Researcher: The site on DNA polymerase III subunit chi from Neisseriales poses a problem of mixed chemistry: long, positively charged side chains share a helical surface with nonpolar and acidic ones. How does an antibody Fv accommodate them all?

Target: MTQIDFYHHVADPAGFACRLAATVIRHGERLTVLLADEAALAGFDTRLWSFPPQGFVPHVRLDDPLAAETPVLLTTALPATPVTGVLLNLSLGEPANFTAYPRILEIVGEDDAQLARARDVARAYKRAGLDTTYHDMAGR

Starting Fv: VH: QVQLVQSGAEVKKPGASVKVSCKASGYRFRYSIINWVRQAPGQGLEWMGEIALGEGSTYYDEKFQGRVTMTRDTSISTAYMELSRLRSDDTAVYYCARSNILEDGSFEYWGQGTTVTVSS VL: DIQMTQSPSFLSASVGDRVTITCRASQSIHSYLAWYQQKPEKAPKRLIYKASNLASGVPSRFSGSGSGTEFTLTISSLQPEDFATYYCQQSFDRPTTFGQGTKLEIK

The two are predicted to dock like this:
């Protein structure tokens, strides 16, 4: 059954997403990152390249020829069958076919729009019968 | 530590309105949902509705739709429940209770209750 | 709306007894079930959340089990302070709903 991890009280969601990606690959897992659109993907890609405190995070687009050998995959549309065990959801709502993923990571920033989105996404996971774990990131 | 402190007992006549307050302290306000639950004498628990303290959205049980209004004042960390066109069967203890927007939806913290008596 | 049916409505038992209270949902609520204890003139207190998780500060003699439509609250060795009314609550869908309550009296 899909495991959901919410990280909330996050002051810098993009920076935290980079730290999460680094942590996931450090533990030997591969990660798919779902972004809302091409502009968001380009922005996150730039952030990953300029993320020096956690070291280099190898990443390509999901459709890249090197995807099979790359631990972090960026996309705006999920494949029909998951190619990684962990999904980081940076899109505007719950991922399509989210029950197919063993683990999903969610980040909740501090503005009202992000709180409203988080509530809607959490309700979608609840209606699918999934349990959530939440992590308070205040002061991190 | 989380604490919910409610306003004091009210005695009202039929047709009047009552507004009960619930002050939250010692916790993260923006992630909280304040639920209003009432209990008539000798009866069980009856959920009336909820308000998300962060963005202010509300959801009311159909039974109370049109008579209940839930609001909050973020500057003083306080939620309100107003029930209008009171009748004798609205006599009950009214509780506020907290749940979290990201959790299972159960109520971890409860206010002490506010007795509202509606009599002629 | 999801109907929650508790049984029994009234239970009388002796100190030291094992007691079981059941709660049935009119449709699957997965594990989104909580149990509350309410003593006279007091607010309810959460005992169990998400069907089987013991709330902080609650004695280990309380336990919850079940999923889907059938749930139980068990008190393994009844104590005098357990005299109270017990409620289940589904938190799966709005409106969230409670069972009718089980009044437990100590013999």

Modeller: Every structure here is computed, and each effect comes from comparing a prediction model's assessments of the interface, not from measurement. Residues are numbered sequentially along each chain, without an antibody numbering scheme. Each design is compared with its parent, the best design so far.

Researcher: What does light F92L do in CDR-L3?

Modeller: It ranks better and becomes the parent. Light Phe92 rests against target Arg127, whereas leucine reaches both Lys126 and Arg127. A branched aliphatic group may fit their hydrocarbon stems better than a ring. Nearby, light His30 gains a hydrogen bond to the target backbone, while light Tyr32 loses one.

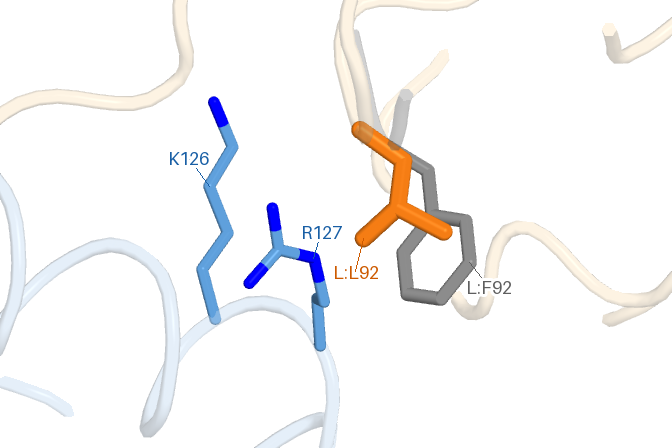
Light F92L beside target Lys126 and Arg127, with the old side chain gray, the new one orange and target residues blue. In every panel, a dashed line is a polar contact in that particular model; the text counts only contacts that most of the models share.

Researcher: And heavy E55G, in CDR-H2?

Modeller: The predicted effect is neutral, so the parent stays. Heavy Glu55 forms a salt bridge with target Arg119 and contacts Asp112 and Ala116; glycine only grazes Asp112. Heavy Ser57 also loses its hydrogen bond to Arg119. A new contact between heavy Ile101 and target Leu115 may compensate.

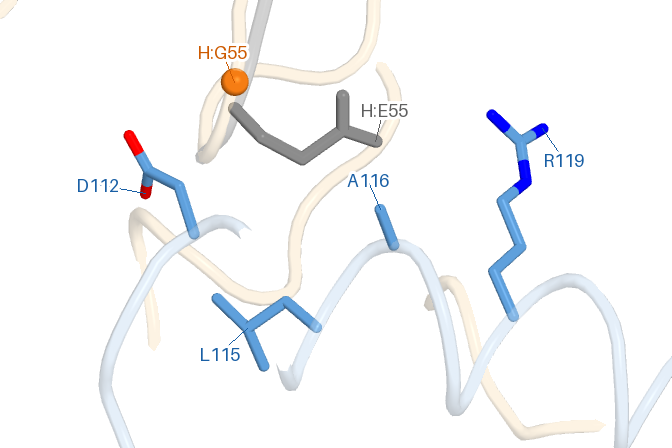
Heavy E55G with target Asp112, Leu115, Ala116 and Arg119.

Researcher: How does light D93N fare in CDR-L3?

Modeller: It ranks level with the parent and is not kept. A salt bridge to target Arg127 gives way to a glancing contact, suggesting that this charge pair adds little overall.

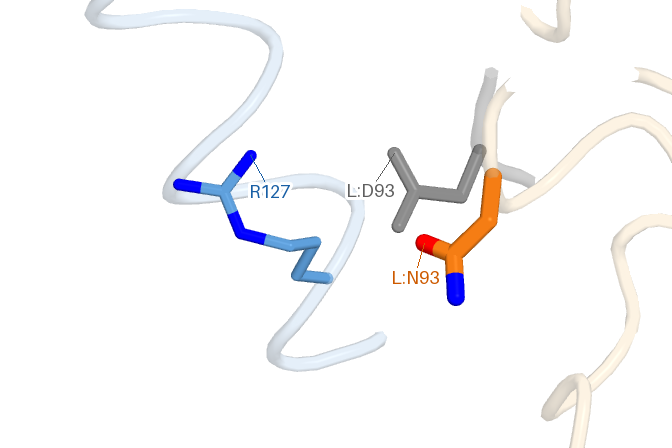
Light D93N beside target Arg127.

Researcher: What about heavy E55G/E103G, spanning CDR-H2 and CDR-H3?

Modeller: The pair is expected to enhance affinity, and both changes enter the parent. Heavy position 55 again gives up its salt bridge. Heavy Glu103 only brushes target Lys126 and Tyr134, and glycine still brushes Lys126. Heavy Tyr31 gains a hydrogen bond to target His8, and heavy Ile101 meets target Leu115. Removing a poorly paired carboxylate may lower the cost of shedding water or relax the loop. E55G alone is neutral, so the gain could reflect either E103G or the combination.

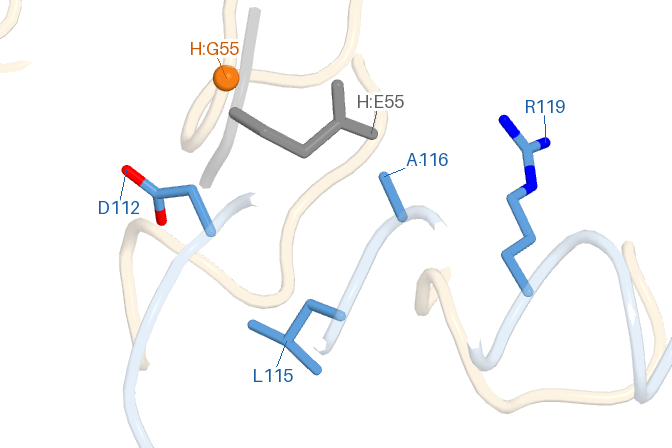
Heavy E55G with target Asp112, Leu115, Ala116 and Arg119.

Researcher: What follows from heavy I33F/I101L, in CDR-H1 and CDR-H3?

Modeller: This design is predicted to bind more weakly and is dropped. Both positions still touch target Arg119, and heavy Leu101 retains target Leu115, but the salt bridge from heavy Glu50 to Arg119 disappears. The bulkier ring may disturb that arginine's surroundings, though neither change is tested alone.

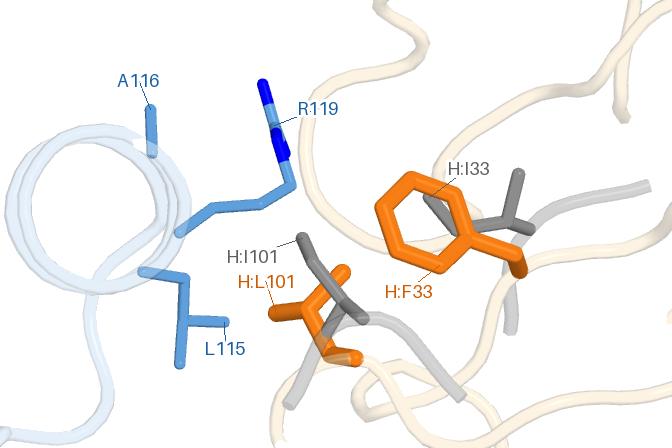
Heavy I33F/I101L near target Leu115, Ala116 and Arg119.

Researcher: And heavy A52L/I101L?

Modeller: Predicted binding is essentially unchanged, so the parent stands. In CDR-H2, heavy Ala52 has no stable contact, while leucine reaches target Leu115 and Arg119, which heavy position 101 still touches. Meanwhile, heavy Ile33 loses Arg119 and heavy Leu102 loses target Ala118. The packing seems merely redistributed.

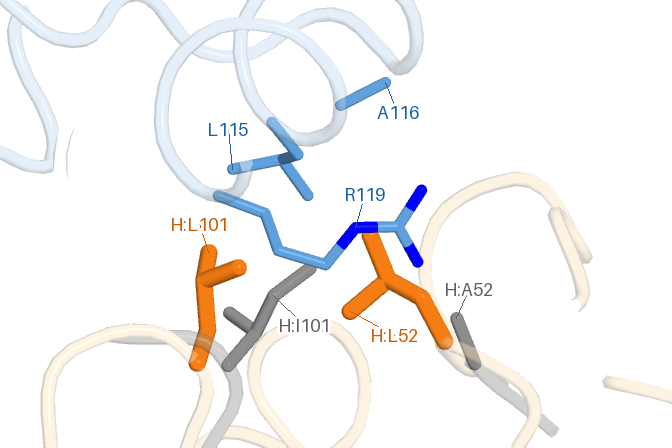
Heavy A52L/I101L near target Leu115, Ala116 and Arg119.

Researcher: What does light H30Y do in CDR-L1?

Modeller: The predicted effect is negative, so histidine stays. Tyrosine preserves the hydrogen bond to target Arg127's backbone and the contact with Gly129, and adds Ala128. However, light Leu92 loses contact with Arg127. The larger ring may gain surface at its neighbour's expense.

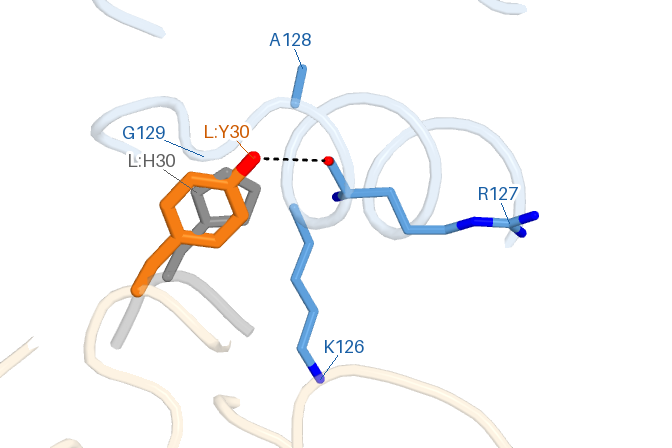
Light H30Y with target Lys126, Arg127, Ala128 and Gly129.

Researcher: How about heavy G54A/I101L?

Modeller: It ranks about the same and is not adopted. In CDR-H2, heavy Gly54 skims target Asp112, and alanine skims Leu115 as well. Heavy Leu101 keeps isoleucine's partners, target Leu115 and Arg119, so either isomer appears acceptable there.

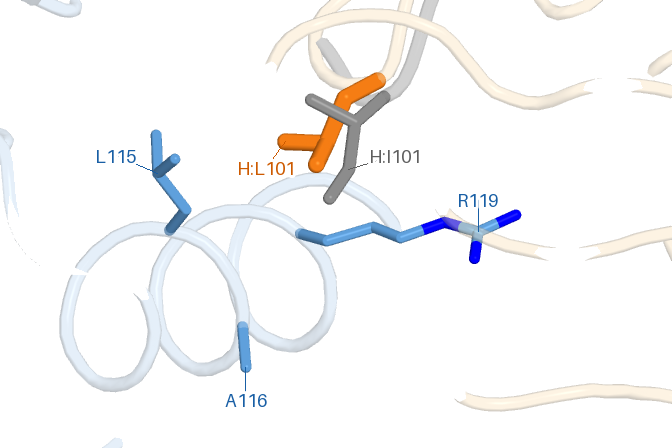
Heavy I101L beside target Leu115, Ala116 and Arg119.

Researcher: And heavy G105S/light D93N?

Modeller: No real shift in affinity is expected, and the parent remains. In CDR-H3, serine turns glycine's faint contact with target Lys126 into a hydrogen bond. Light Asn93 replaces the salt bridge to target Arg127 with another hydrogen bond. Competition from water may limit the value of these polar contacts.

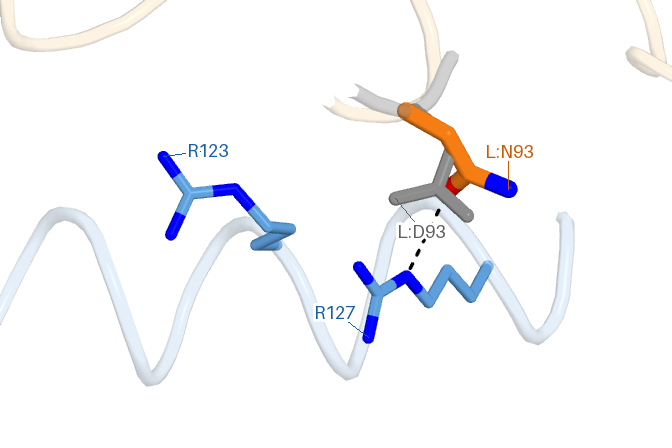
Light D93N with target Arg123 and Arg127.

Researcher: What happens with heavy G103E/light L92Y?

Modeller: It ranks far worse, and neither change is kept. The restored heavy Glu103 lies against target Tyr134. Light Tyr92 touches target Arg127 and hydrogen-bonds to its backbone, but lacks leucine's contact with Lys126, and light His30 loses its own bond to that backbone. The ring, the returning charge or both could be responsible.

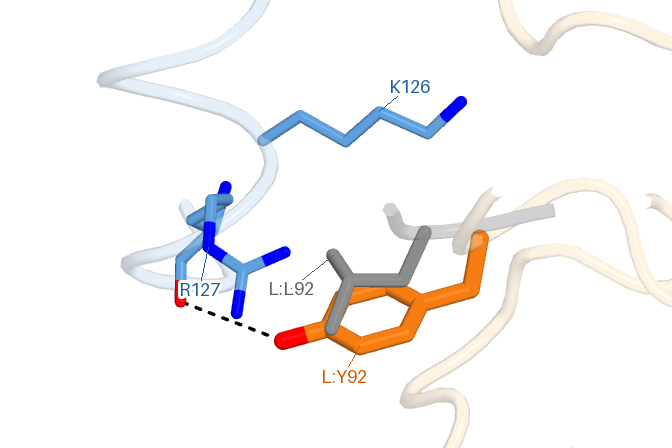
Light L92Y beside target Lys126 and Arg127.

Researcher: What about light L92K?

Modeller: It is expected to reduce affinity sharply, so leucine stays. Lysine retains target Arg127 but loses Lys126, and light Asp93 loses its salt bridge. Since removing that bridge through D93N is neutral, likelier causes are the lost packing and a positive charge beside two basic residues.

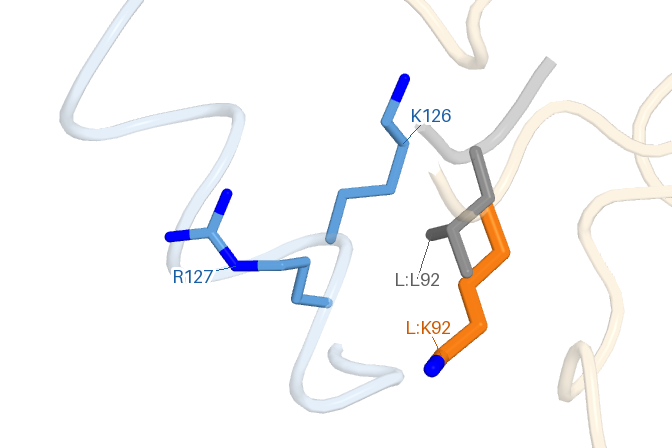
Light L92K beside target Lys126 and Arg127.

Researcher: And light L92N?

Modeller: By the model, this design is much less likely to bind, and it is discarded. Its placement on the target is too uncertain for contacts to explain the result. Plausibly, a polar amide cannot replace leucine against the stems of target Lys126 and Arg127.

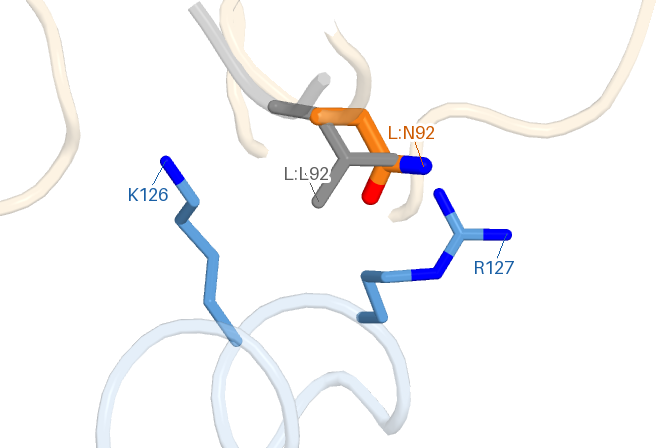
Light L92N with target Lys126 and Arg127.

Researcher: What does light R94D do in CDR-L3?

Modeller: It is predicted to bind more weakly, so arginine remains. Light Arg94 sits near the like charges of target Arg119 and Arg123, whereas aspartate forms a salt bridge with Arg123, which looks favorable. Heavy Tyr31 loses its hydrogen bond to target His8, but that also happens in neutral designs. The contacts do not explain this outcome.

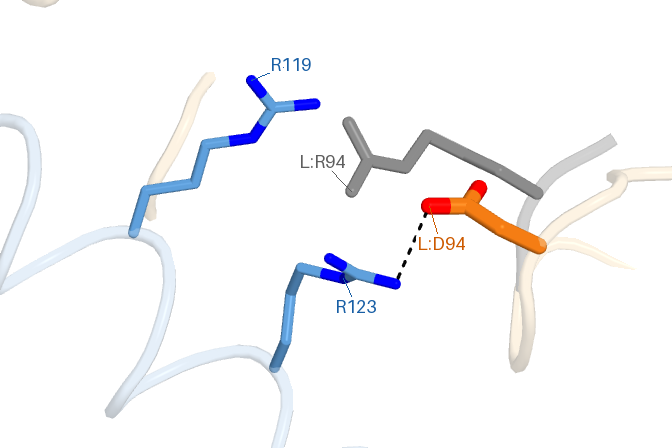
Light R94D near target Arg119 and Arg123.

Researcher: How does heavy Y31L/G54N fare, in CDR-H1 and CDR-H2?

Modeller: It ranks worse and is set aside. Heavy Leu31 keeps target Leu115 but loses tyrosine's packing and hydrogen bond with His8. Heavy Asn54, unlike glycine, hydrogen-bonds to target Asp112's backbone and rests against Leu115. Light Leu92 also loses target Arg127. The losses may outweigh the gains, but the two changes cannot be separated.

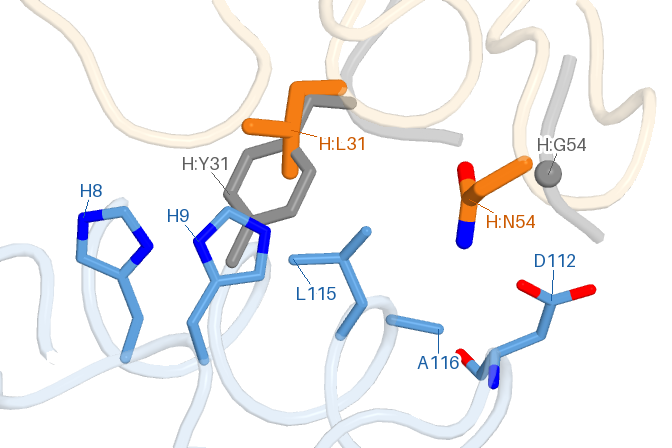
Heavy Y31L/G54N with target His8, His9, Asp112, Leu115 and Ala116.

Researcher: Which design is best overall?

Modeller: The one carrying light F92L and heavy E55G/E103G. It ranks far better than the start, with moderate confidence in its predicted interface.

Final Fv: VH: QVQLVQSGAEVKKPGASVKVSCKASGYRFRYSIINWVRQAPGQGLEWMGEIALGGGSTYYDEKFQGRVTMTRDTSISTAYMELSRLRSDDTAVYYCARSNILGDGSFEYWGQGTTVTVSS VL: DIQMTQSPSFLSASVGDRVTITCRASQSIHSYLAWYQQKPEKAPKRLIYKASNLASGVPSRFSGSGSGTEFTLTISSLQPEDFATYYCQQSLDRPTTFGQGTKLEIK

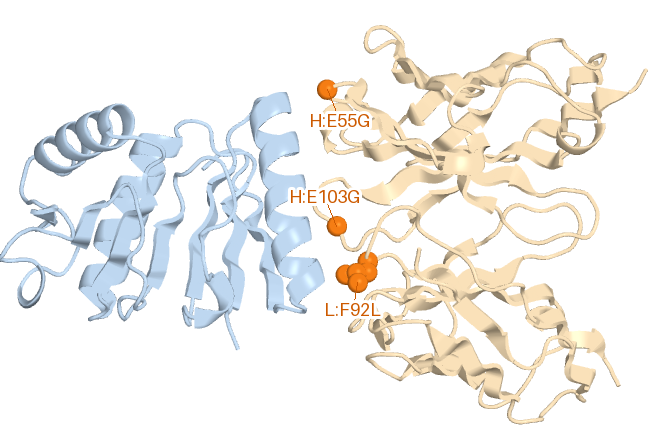
The whole final complex, with the target pale blue, the binder pale orange and side chains that differ from the start as orange spheres.

Researcher: What does this target want from a binder?

Modeller: Most clearly, the predictions favor an aliphatic side chain, leucine, at light 92, against target Lys126 and Arg127. Beside it they prefer histidine to tyrosine at light 30, and arginine to aspartate at light 94, while light 93 accepts an acid or an amide.

On the heavy chain, they favor glycines together at 55 and 103. The modelled interface rests on heavy Ile101 and Leu102 as nonpolar partners for target Leu115, aromatic heavy Tyr31 against target His8, and heavy Ile33 and acidic Glu50 around target Arg119. Heavy Arg28 and Arg30 pair with target Asp136 and Asp112, though their importance is untested.

The predictions discourage lysine, asparagine and probably aromatic rings at light 92. Less certainly, they disfavor a ring at heavy 33 or losing the one at heavy 31. Although this surface is rich in basic residues, they favor fitting its hydrocarbon stems over simply adding opposite charges.